# Nanobody variants against fungal N-acetylglucosamine-induced protein 1

The nanobody covered a largely helical surface of fungal N-acetylglucosamine-induced protein 1, where helices and adjoining loops presented a mixture of hydrophobic, polar and acidic side chains. All structures and outcomes were computed rather than measured, each effect reflecting how a structure prediction rated the interface.

Target sequence: MSINDGPSSTSSSSQREDEDTALPYWQVNVPAAQRTATCPDFLADVNDKSKRILSTPDGGYKRLSWADVKSVVAENRLDAFQRVPSDLRRYLQYVFEIKRRHGSVMEFVLRERIRWGKGEMKPRGRRPFEDASDIRILYNDWPYGIDEGIVHLVVWTKFDLAEDPSTGDLTDEARRQIDDYVRTVFGSGGEDVAWFKNWKSLKSVEAVEHFHVLLNRPDLQFVADLTGNDIPMAEKLKHSEVALIE

Starting nanobody sequence: QVQLQESGGGLVQAGGSLRLSCTTSGPYFSFLGFSWFRQAPGEEREFVGAITSSGDTTDYADSVKGRFTISRDNAKNTFYLQMNSLKTEDTAVYYCAAGPGLLRRENAERRAKLWGQGTQVTVSS

Structure prediction before any mutation:
Amino acid sequence: MSINDGPSSTSSSSQREDEDTALPYWQVNVPAAQRTATCPDFLADVNDKSKRILSTPDGGYKRLSWADVKSVVAENRLDAFQRVPSDLRRYLQYVFEIKRRHGSVMEFVLRERIRWGKGEMKPRGRRPFEDASDIRILYNDWPYGIDEGIVHLVVWTKFDLAEDPSTGDLTDEARRQIDDYVRTVFGSGGEDVAWFKNWKSLKSVEAVEHFHVLLNRPDLQFVADLTGNDIPMAEKLKHSEVALIE
Amino acid sequence: QVQLQESGGGLVQAGGSLRLSCTTSGPYFSFLGFSWFRQAPGEEREFVGAITSSGDTTDYADSVKGRFTISRDNAKNTFYLQMNSLKTEDTAVYYCAAGPGLLRRENAERRAKLWGQGTQVTVSS
Repeated sequence: MSINDGPSSTSSSSQREDEDTALPYWQVNVPAAQRTATCPDFLADVNDKSKRILSTPDGGYKRLSWADVKSVVAENRLDAFQRVPSDLRRYLQYVFEIKRRHGSVMEFVLRERIRWGKGEMKPRGRRPFEDASDIRILYNDWPYGIDEGIVHLVVWTKFDLAEDPSTGDLTDEARRQIDDYVRTVFGSGGEDVAWFKNWKSLKSVEAVEHFHVLLNRPDLQFVADLTGNDIPMAEKLKHSEVALIE
Repeated sequence: QVQLQESGGGLVQAGGSLRLSCTTSGPYFSFLGFSWFRQAPGEEREFVGAITSSGDTTDYADSVKGRFTISRDNAKNTFYLQMNSLKTEDTAVYYCAAGPGLLRRENAERRAKLWGQGTQVTVSS
């Protein structure tokens, strides 16, 4: 059936006003001069959720408030986290390029972001959260579509975070250990700190264990102290010469 | 129920030395920075010095720089204040504080998670 030829209005006085046609998902948040007629390779195999998000103009996307974030985390509705549509596009392009250049996103993260060499993956502590050298706190390189006052961090660990094999969820002990760590490092207020771990953990030789921390309007110097003055990759790429590849 | 405990205070003659200790129990010692504060009678609490969790960065108040040294021993879960060339103006109750990052005068109220009960240092002339 016709997808491109829906009931387009006739052009008359303003080109912007007269081009009211449905765009394929890979064109929606792309300046007209940069649009491609065919779907780029980095978007060819995206799932239906991603297609729906990519089909949304950025102006129509509603960022999650802090109250929304707390509700999502408390109710374990982690699939409600989404990236702003144009951020999702850039993220997918970035992942595609990383896979092509380096073969593995996780190997790239270890080398370029966390900076743990393969010989440095063994924890020094005998237990989780015992030794600070087993942990690296960084910005999330591609944060979710959340209020701009919310800081999205990733806590990378050299140790496993124990899961109950029957449920796939964190054990009560692991959850308590993470709660205690978060309270100690990021503050005791449940009002301004939330954390979550994706409830499925994929086994991989190159997988690095991690969980997410969200901070509501934190002191940015405090974040700089904890992250070692980290800058997320999405921010770095705004001023880099990463070429657009169709 | 205090998780930080100062010790080592006491009476010392001017020009002498004293070493204060701050101990803690708990699994997160290596993640915390530490600072020393002091308060003389009728005065506001004064920053003395601070050390980061890694031990890489220290900072000192001008009034003690060159005379006091802050250090940490992760194996013993202990933080130290070595006080040399003591003056009568150093007489105060000394408090240790712990929290993430570098705890200084301008951020300690906001960032400190734990405070000690204090130990008295008296420097006689």

Numbering ran sequentially along each chain and followed no antibody scheme. Each variant added one mutation to the template, the best design so far, and was compared with it.

## Phe31 to Leu

Mutating Phe31 to Leu in CDR1 gave a predicted loss. The phenyl ring had rested against target Phe129, Asp131, Ala132, Ile135 and Tyr181, whereas the variant could not be placed reliably. Leucine probably filled this mostly hydrophobic site less fully, and Phe31 was kept.

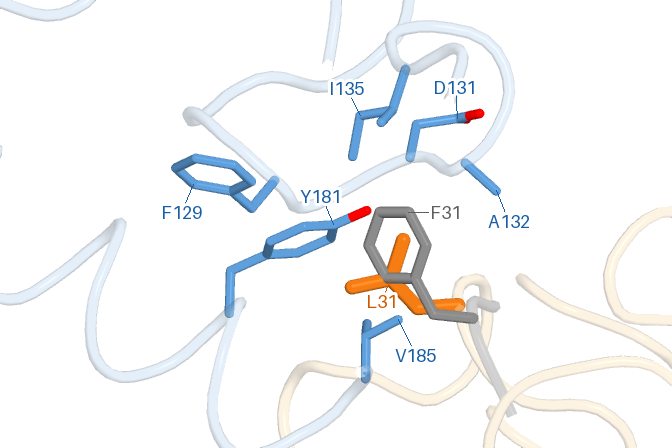
Phe31 (gray) to Leu (orange), with target residues in blue, including Phe129, Ile135 and Tyr181. Dashes in these pictures mark polar contacts in a single prediction; the text follows the consensus of the predictions, so the two can differ.

## Arg110 to Leu

Arg110 to Leu in CDR3 left the modelled interface essentially unchanged. Arginine had formed a salt bridge with target Asp219, while leucine made no consistent contact. The bridge therefore appeared dispensable, although the template kept Arg110.

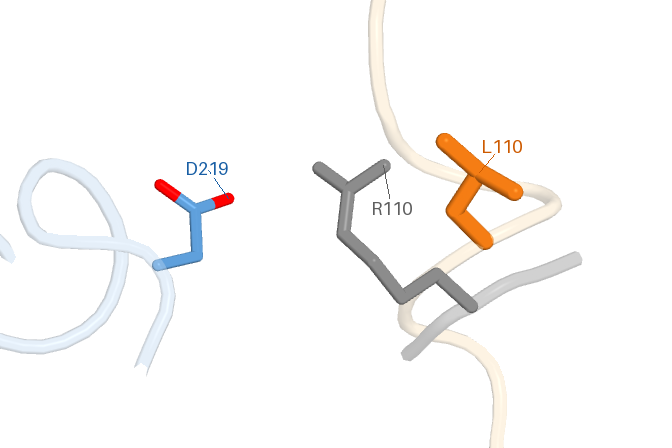
Arg110 to Leu, shown with target Asp219.

## Pro100 to Thr

Pro100 to Thr in CDR3 produced a large predicted gain. Threonine preserved proline's packing against target Val185 and Phe222 and added a hydrogen bond to the Val185 backbone, while binder Arg111 lost its salt bridge to target Asp219. Either the new bond or release from proline's backbone constraint could have helped. This variant became the template.

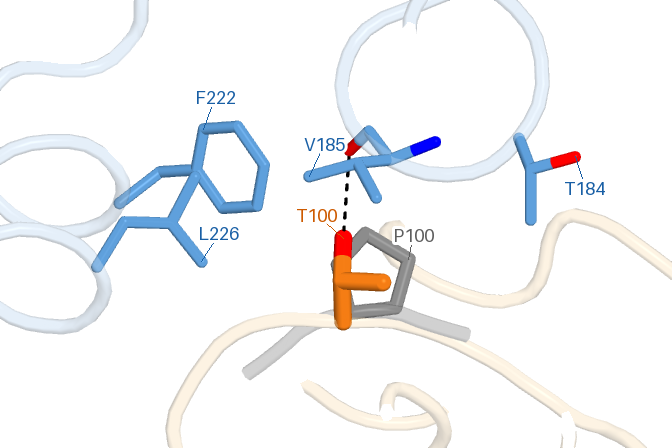
Pro100 to Thr, with target Thr184, Val185, Phe222 and Leu226.

## Tyr28 to Asn

With Tyr28 to Asn in CDR1, the modelled interface improved. Tyrosine had lain against target Asp180, Tyr181 and Thr184; asparagine contacted only Thr184 but also hydrogen-bonded to it. Binder Thr100 meanwhile lost contact with target Phe222. A compact amide seemed to suit this polar part of the helix better than a broad ring, and Asn28 was carried forward.

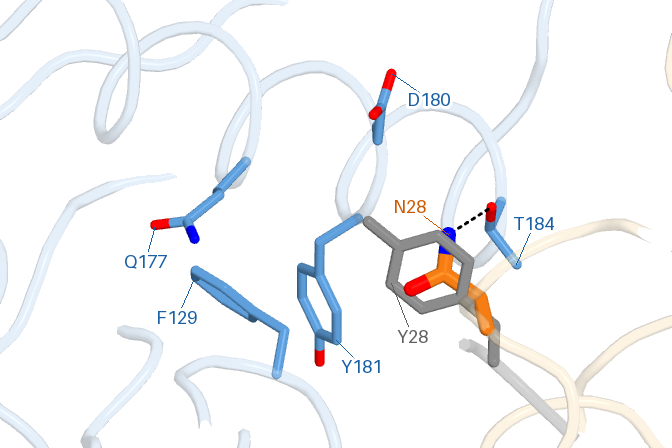
Tyr28 to Asn beside target Asp180, Tyr181 and Thr184.

## Phe31 to Tyr

Phe31 to Tyr caused a large predicted loss and was discarded. Phenylalanine had nestled among target Phe129, Ala132, Ile135, Tyr181 and Val185, but the variant had no dependable binding geometry. Burying a hydroxyl among these largely nonpolar groups may have been costly.

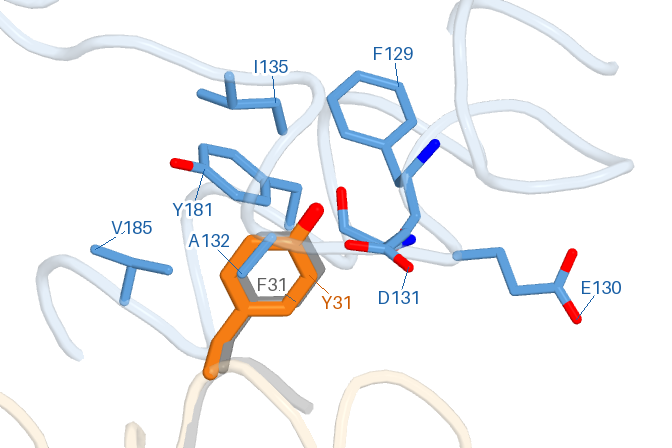
Phe31 to Tyr, with target Phe129, Ala132, Ile135, Tyr181 and Val185.

## Thr100 to Ala

Thr100 to Ala was about neutral in the prediction, so threonine stayed. Alanine lacked the hydrogen bond to target Val185 but packed against that residue and Phe222, while binder Phe31 lost its Val185 contact. The earlier gain at position 100 thus probably owed more to replacing proline with a small residue than to the hydrogen bond.

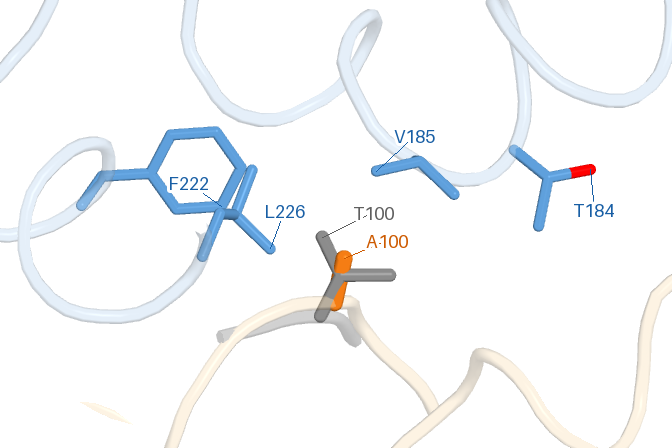
Thr100 to Ala near target Val185 and Phe222.

## Thr100 to Met

After mutation of Thr100 to Met, the modelled interface deteriorated sharply. Threonine had fitted against target Val185 and bonded to its backbone, whereas methionine yielded no reliable complex. The longer side chain may have exceeded the available room, and it was not retained.

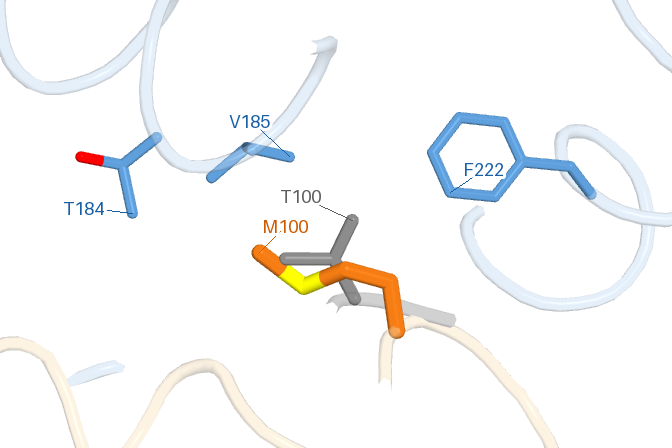
Thr100 to Met, with target Thr184, Val185 and Phe222.

## Leu102 to Phe

Leu102 to Phe in CDR3 brought a large predicted loss. Both residues packed against target Asp225, and phenylalanine also hydrogen-bonded to it through its own backbone. These contacts did not explain the loss. Leucine remained in the template.

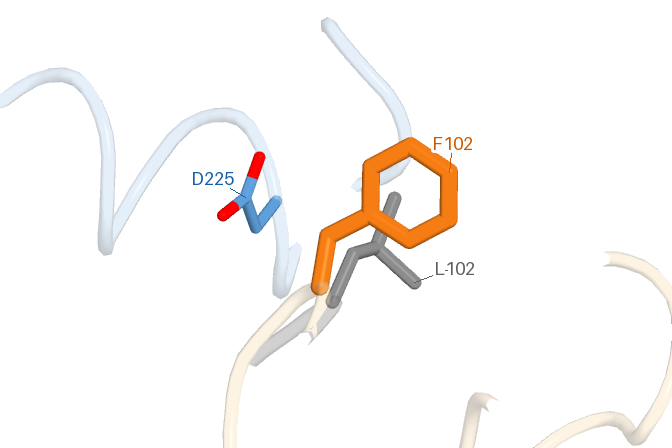
Leu102 to Phe beside target Asp225.

## Ser30 to Gly

Ser30 to Gly in CDR1 made the modelled interface deteriorate markedly and was dropped. Serine had hydrogen-bonded to the backbone of target Glu130; with glycine, the nanobody's placement became uncertain. Removing the side chain may have loosened the loop carrying binder Phe31.

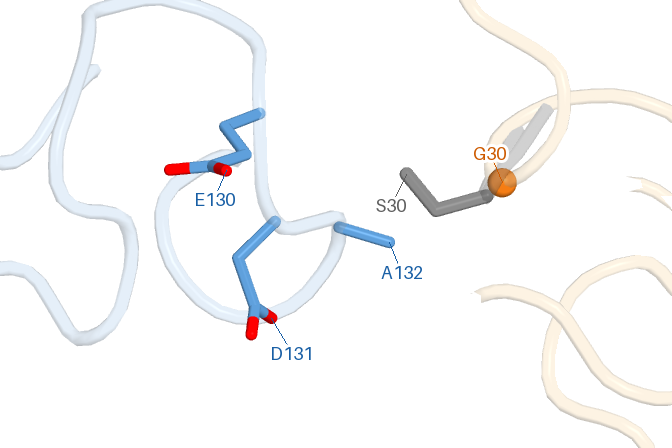
Ser30 to Gly, with target Glu130, Asp131 and Ala132.

## Arg110 to Leu with Asn28 and Thr100

Repeated on the current template, Arg110 to Leu again made no appreciable predicted difference and was not adopted. Arginine had only grazed target Asp219 here, and leucine found no regular partner, consistent with a peripheral position.

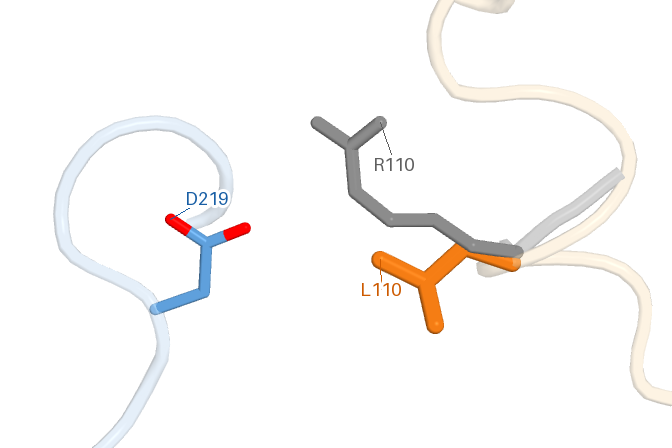
Arg110 to Leu and target Asp219.

## Thr100 to Gly

For Thr100 to Gly, the predicted loss was large, and threonine was kept. No trustworthy arrangement replaced its packing and hydrogen bond at target Val185. Since alanine had been tolerated, the likelier causes were the absence of even a methyl group for packing, or excess backbone flexibility.

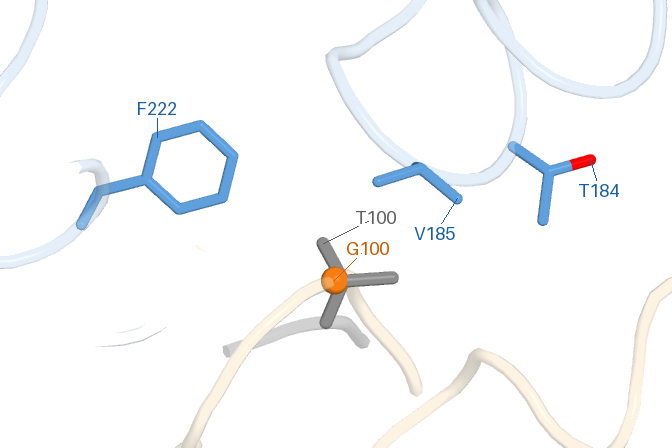
Thr100 to Gly, with target Thr184, Val185 and Phe222.

## Arg111 to Lys

Arg111 to Lys in CDR3 led to a large predicted loss, leaving the template unaltered. Arginine had leaned on target Phe222 and formed a salt bridge with Asp225, but the lysine variant could not be positioned with confidence. Positive charge alone appeared insufficient, perhaps because lysine lacks arginine's flat, hydrogen-bonding guanidinium group.

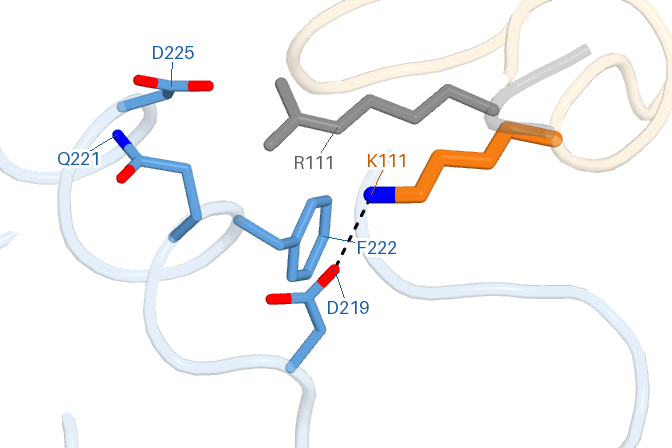
Arg111 to Lys, with target Asp219, Gln221, Phe222 and Asp225.

## Arg104 to Gly

With Arg104 to Gly in CDR3, the modelled interface deteriorated severely. Arginine had also paired with target Asp225 in a salt bridge, and the variant gave no convincing complex. Lost charge pairing and greater loop mobility were both plausible causes. Arg104 was retained.

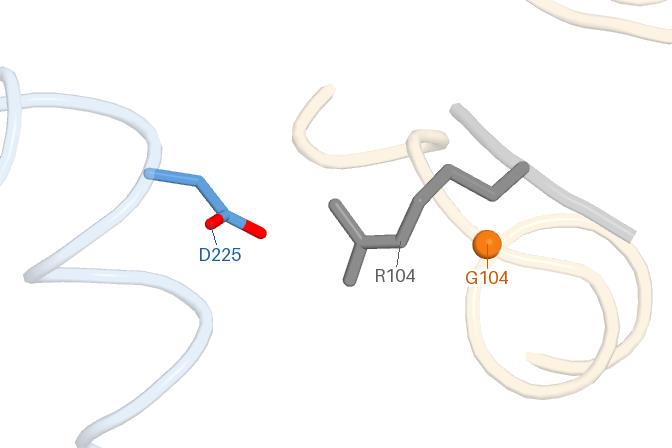
Arg104 to Gly, shown with target Asp225.

## Leu102 to Trp

Leu102 to Trp incurred a large predicted loss and was set aside. Leucine had rested on target Asp225, whereas tryptophan left the binding mode unresolved. Together with the phenylalanine result, this suggested that bulky aromatics fitted poorly here.

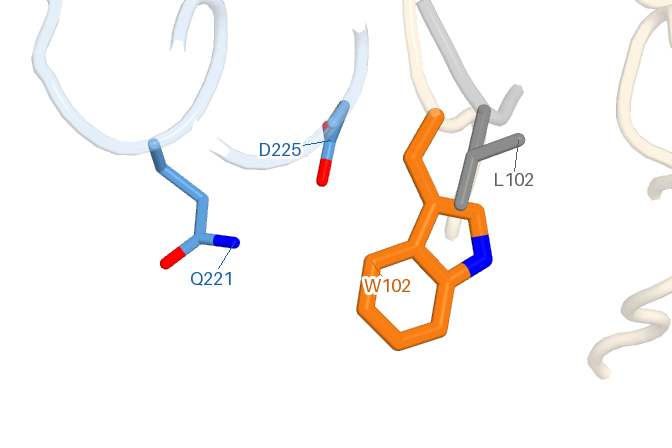
Leu102 to Trp, with target Gln221 and Asp225.

## Phe31 to Ile

Phe31 to Ile resulted in a predicted loss. Isoleucine kept contact with target Ala132 and Tyr181 and added Asp131, but lost Phe129, Ile135 and Val185, and the nanobody shifted. Binder Pro27 now touched target Asp180, and binder Arg110 packed against target Gln221 and formed a salt bridge with Asp225. Binder Thr100 lost its hydrogen bond, while Leu102 and Arg104 lost their interactions with target Asp225. The phenyl ring, which was kept, seemed to help set the nanobody's overall position.

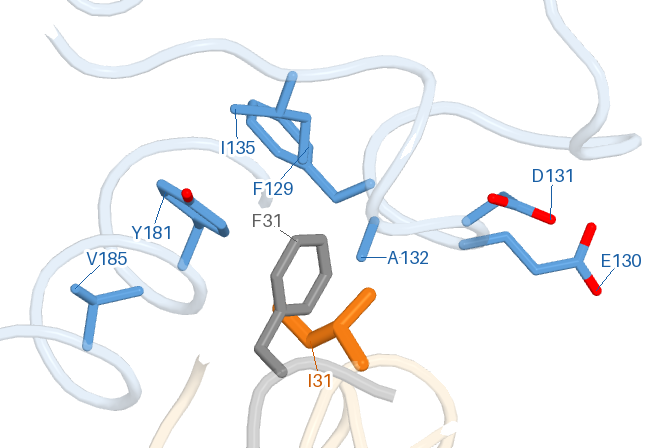
Phe31 to Ile, with target Phe129, Asp131, Ala132, Ile135, Tyr181 and Val185.

## Arg111 to Tyr

On mutation of Arg111 to Tyr, the modelled interface deteriorated, so arginine stayed. Tyrosine still packed against target Phe222 and added hydrogen bonds to the Gln221 and Phe222 backbones. At target Asp225, packing and a hydrogen bond replaced the salt bridge. These neutral contacts apparently did not compensate for the missing charge.

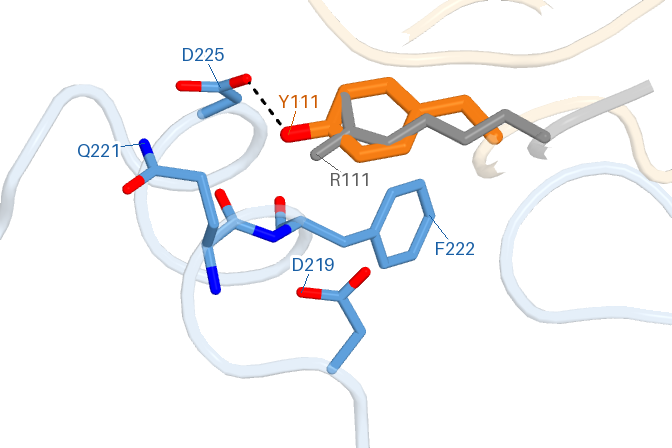
Arg111 to Tyr near target Gln221, Phe222 and Asp225.

## Ser30 to Val

Ser30 to Val gave a predicted gain and entered the template. Serine's hydrogen bond to the target Glu130 backbone gave way to glancing contacts with Phe129, Glu130 and Ala132, while binder Asn28 gained a hydrogen bond to the backbone of target Asp180. Given the glycine result, the branched side chain may have helped by steadying CDR1.

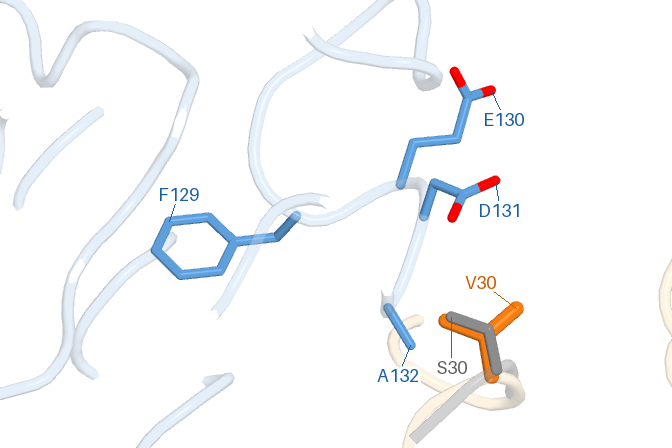
Ser30 to Val, with target Phe129, Glu130, Asp131 and Ala132.

## The resulting design

The best design combined Tyr28 to Asn, Ser30 to Val and Pro100 to Thr. Its interface was modelled with confidence and represented a large predicted gain over the start.

Final nanobody sequence: QVQLQESGGGLVQAGGSLRLSCTTSGPNFVFLGFSWFRQAPGEEREFVGAITSSGDTTDYADSVKGRFTISRDNAKNTFYLQMNSLKTEDTAVYYCAAGTGLLRRENAERRAKLWGQGTQVTVSS

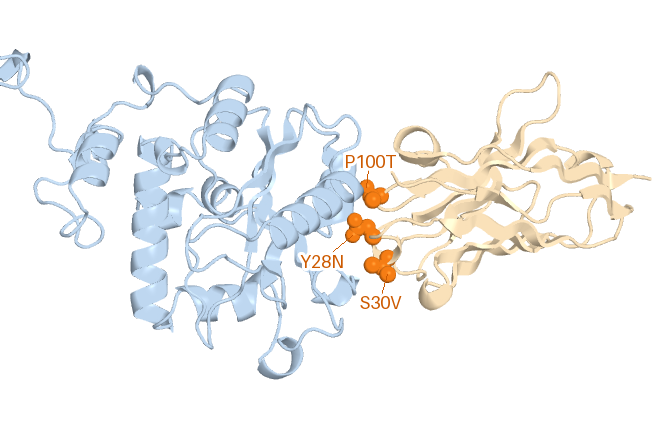
The final complex, with the target pale blue, the nanobody pale orange and side chains differing from the start as orange spheres.

The predictions favored two main anchors: binder Phe31 in the hydrophobic site around target Phe129, Ile135 and Tyr181, and binder Arg111, offering a flat face to target Phe222 and a charge to Asp225. Near Asp225 they also favored binder Leu102 and Arg104, although the latter's salt bridge was not among the final contacts. Binder Leu32 and Lys113 contacted the target around Thr184 but were never varied, and binder Arg110 appeared replaceable despite its salt bridge.

Around these anchors, the predictions favored a compact hydrogen-bonding residue at binder position 28, valine at 30, and a small side chain, threonine or alanine, at 100. They disfavored glycine at 30, 100 or 104, proline or methionine at 100, large aromatics at 102, and even conservative replacements of Phe31 or Arg111.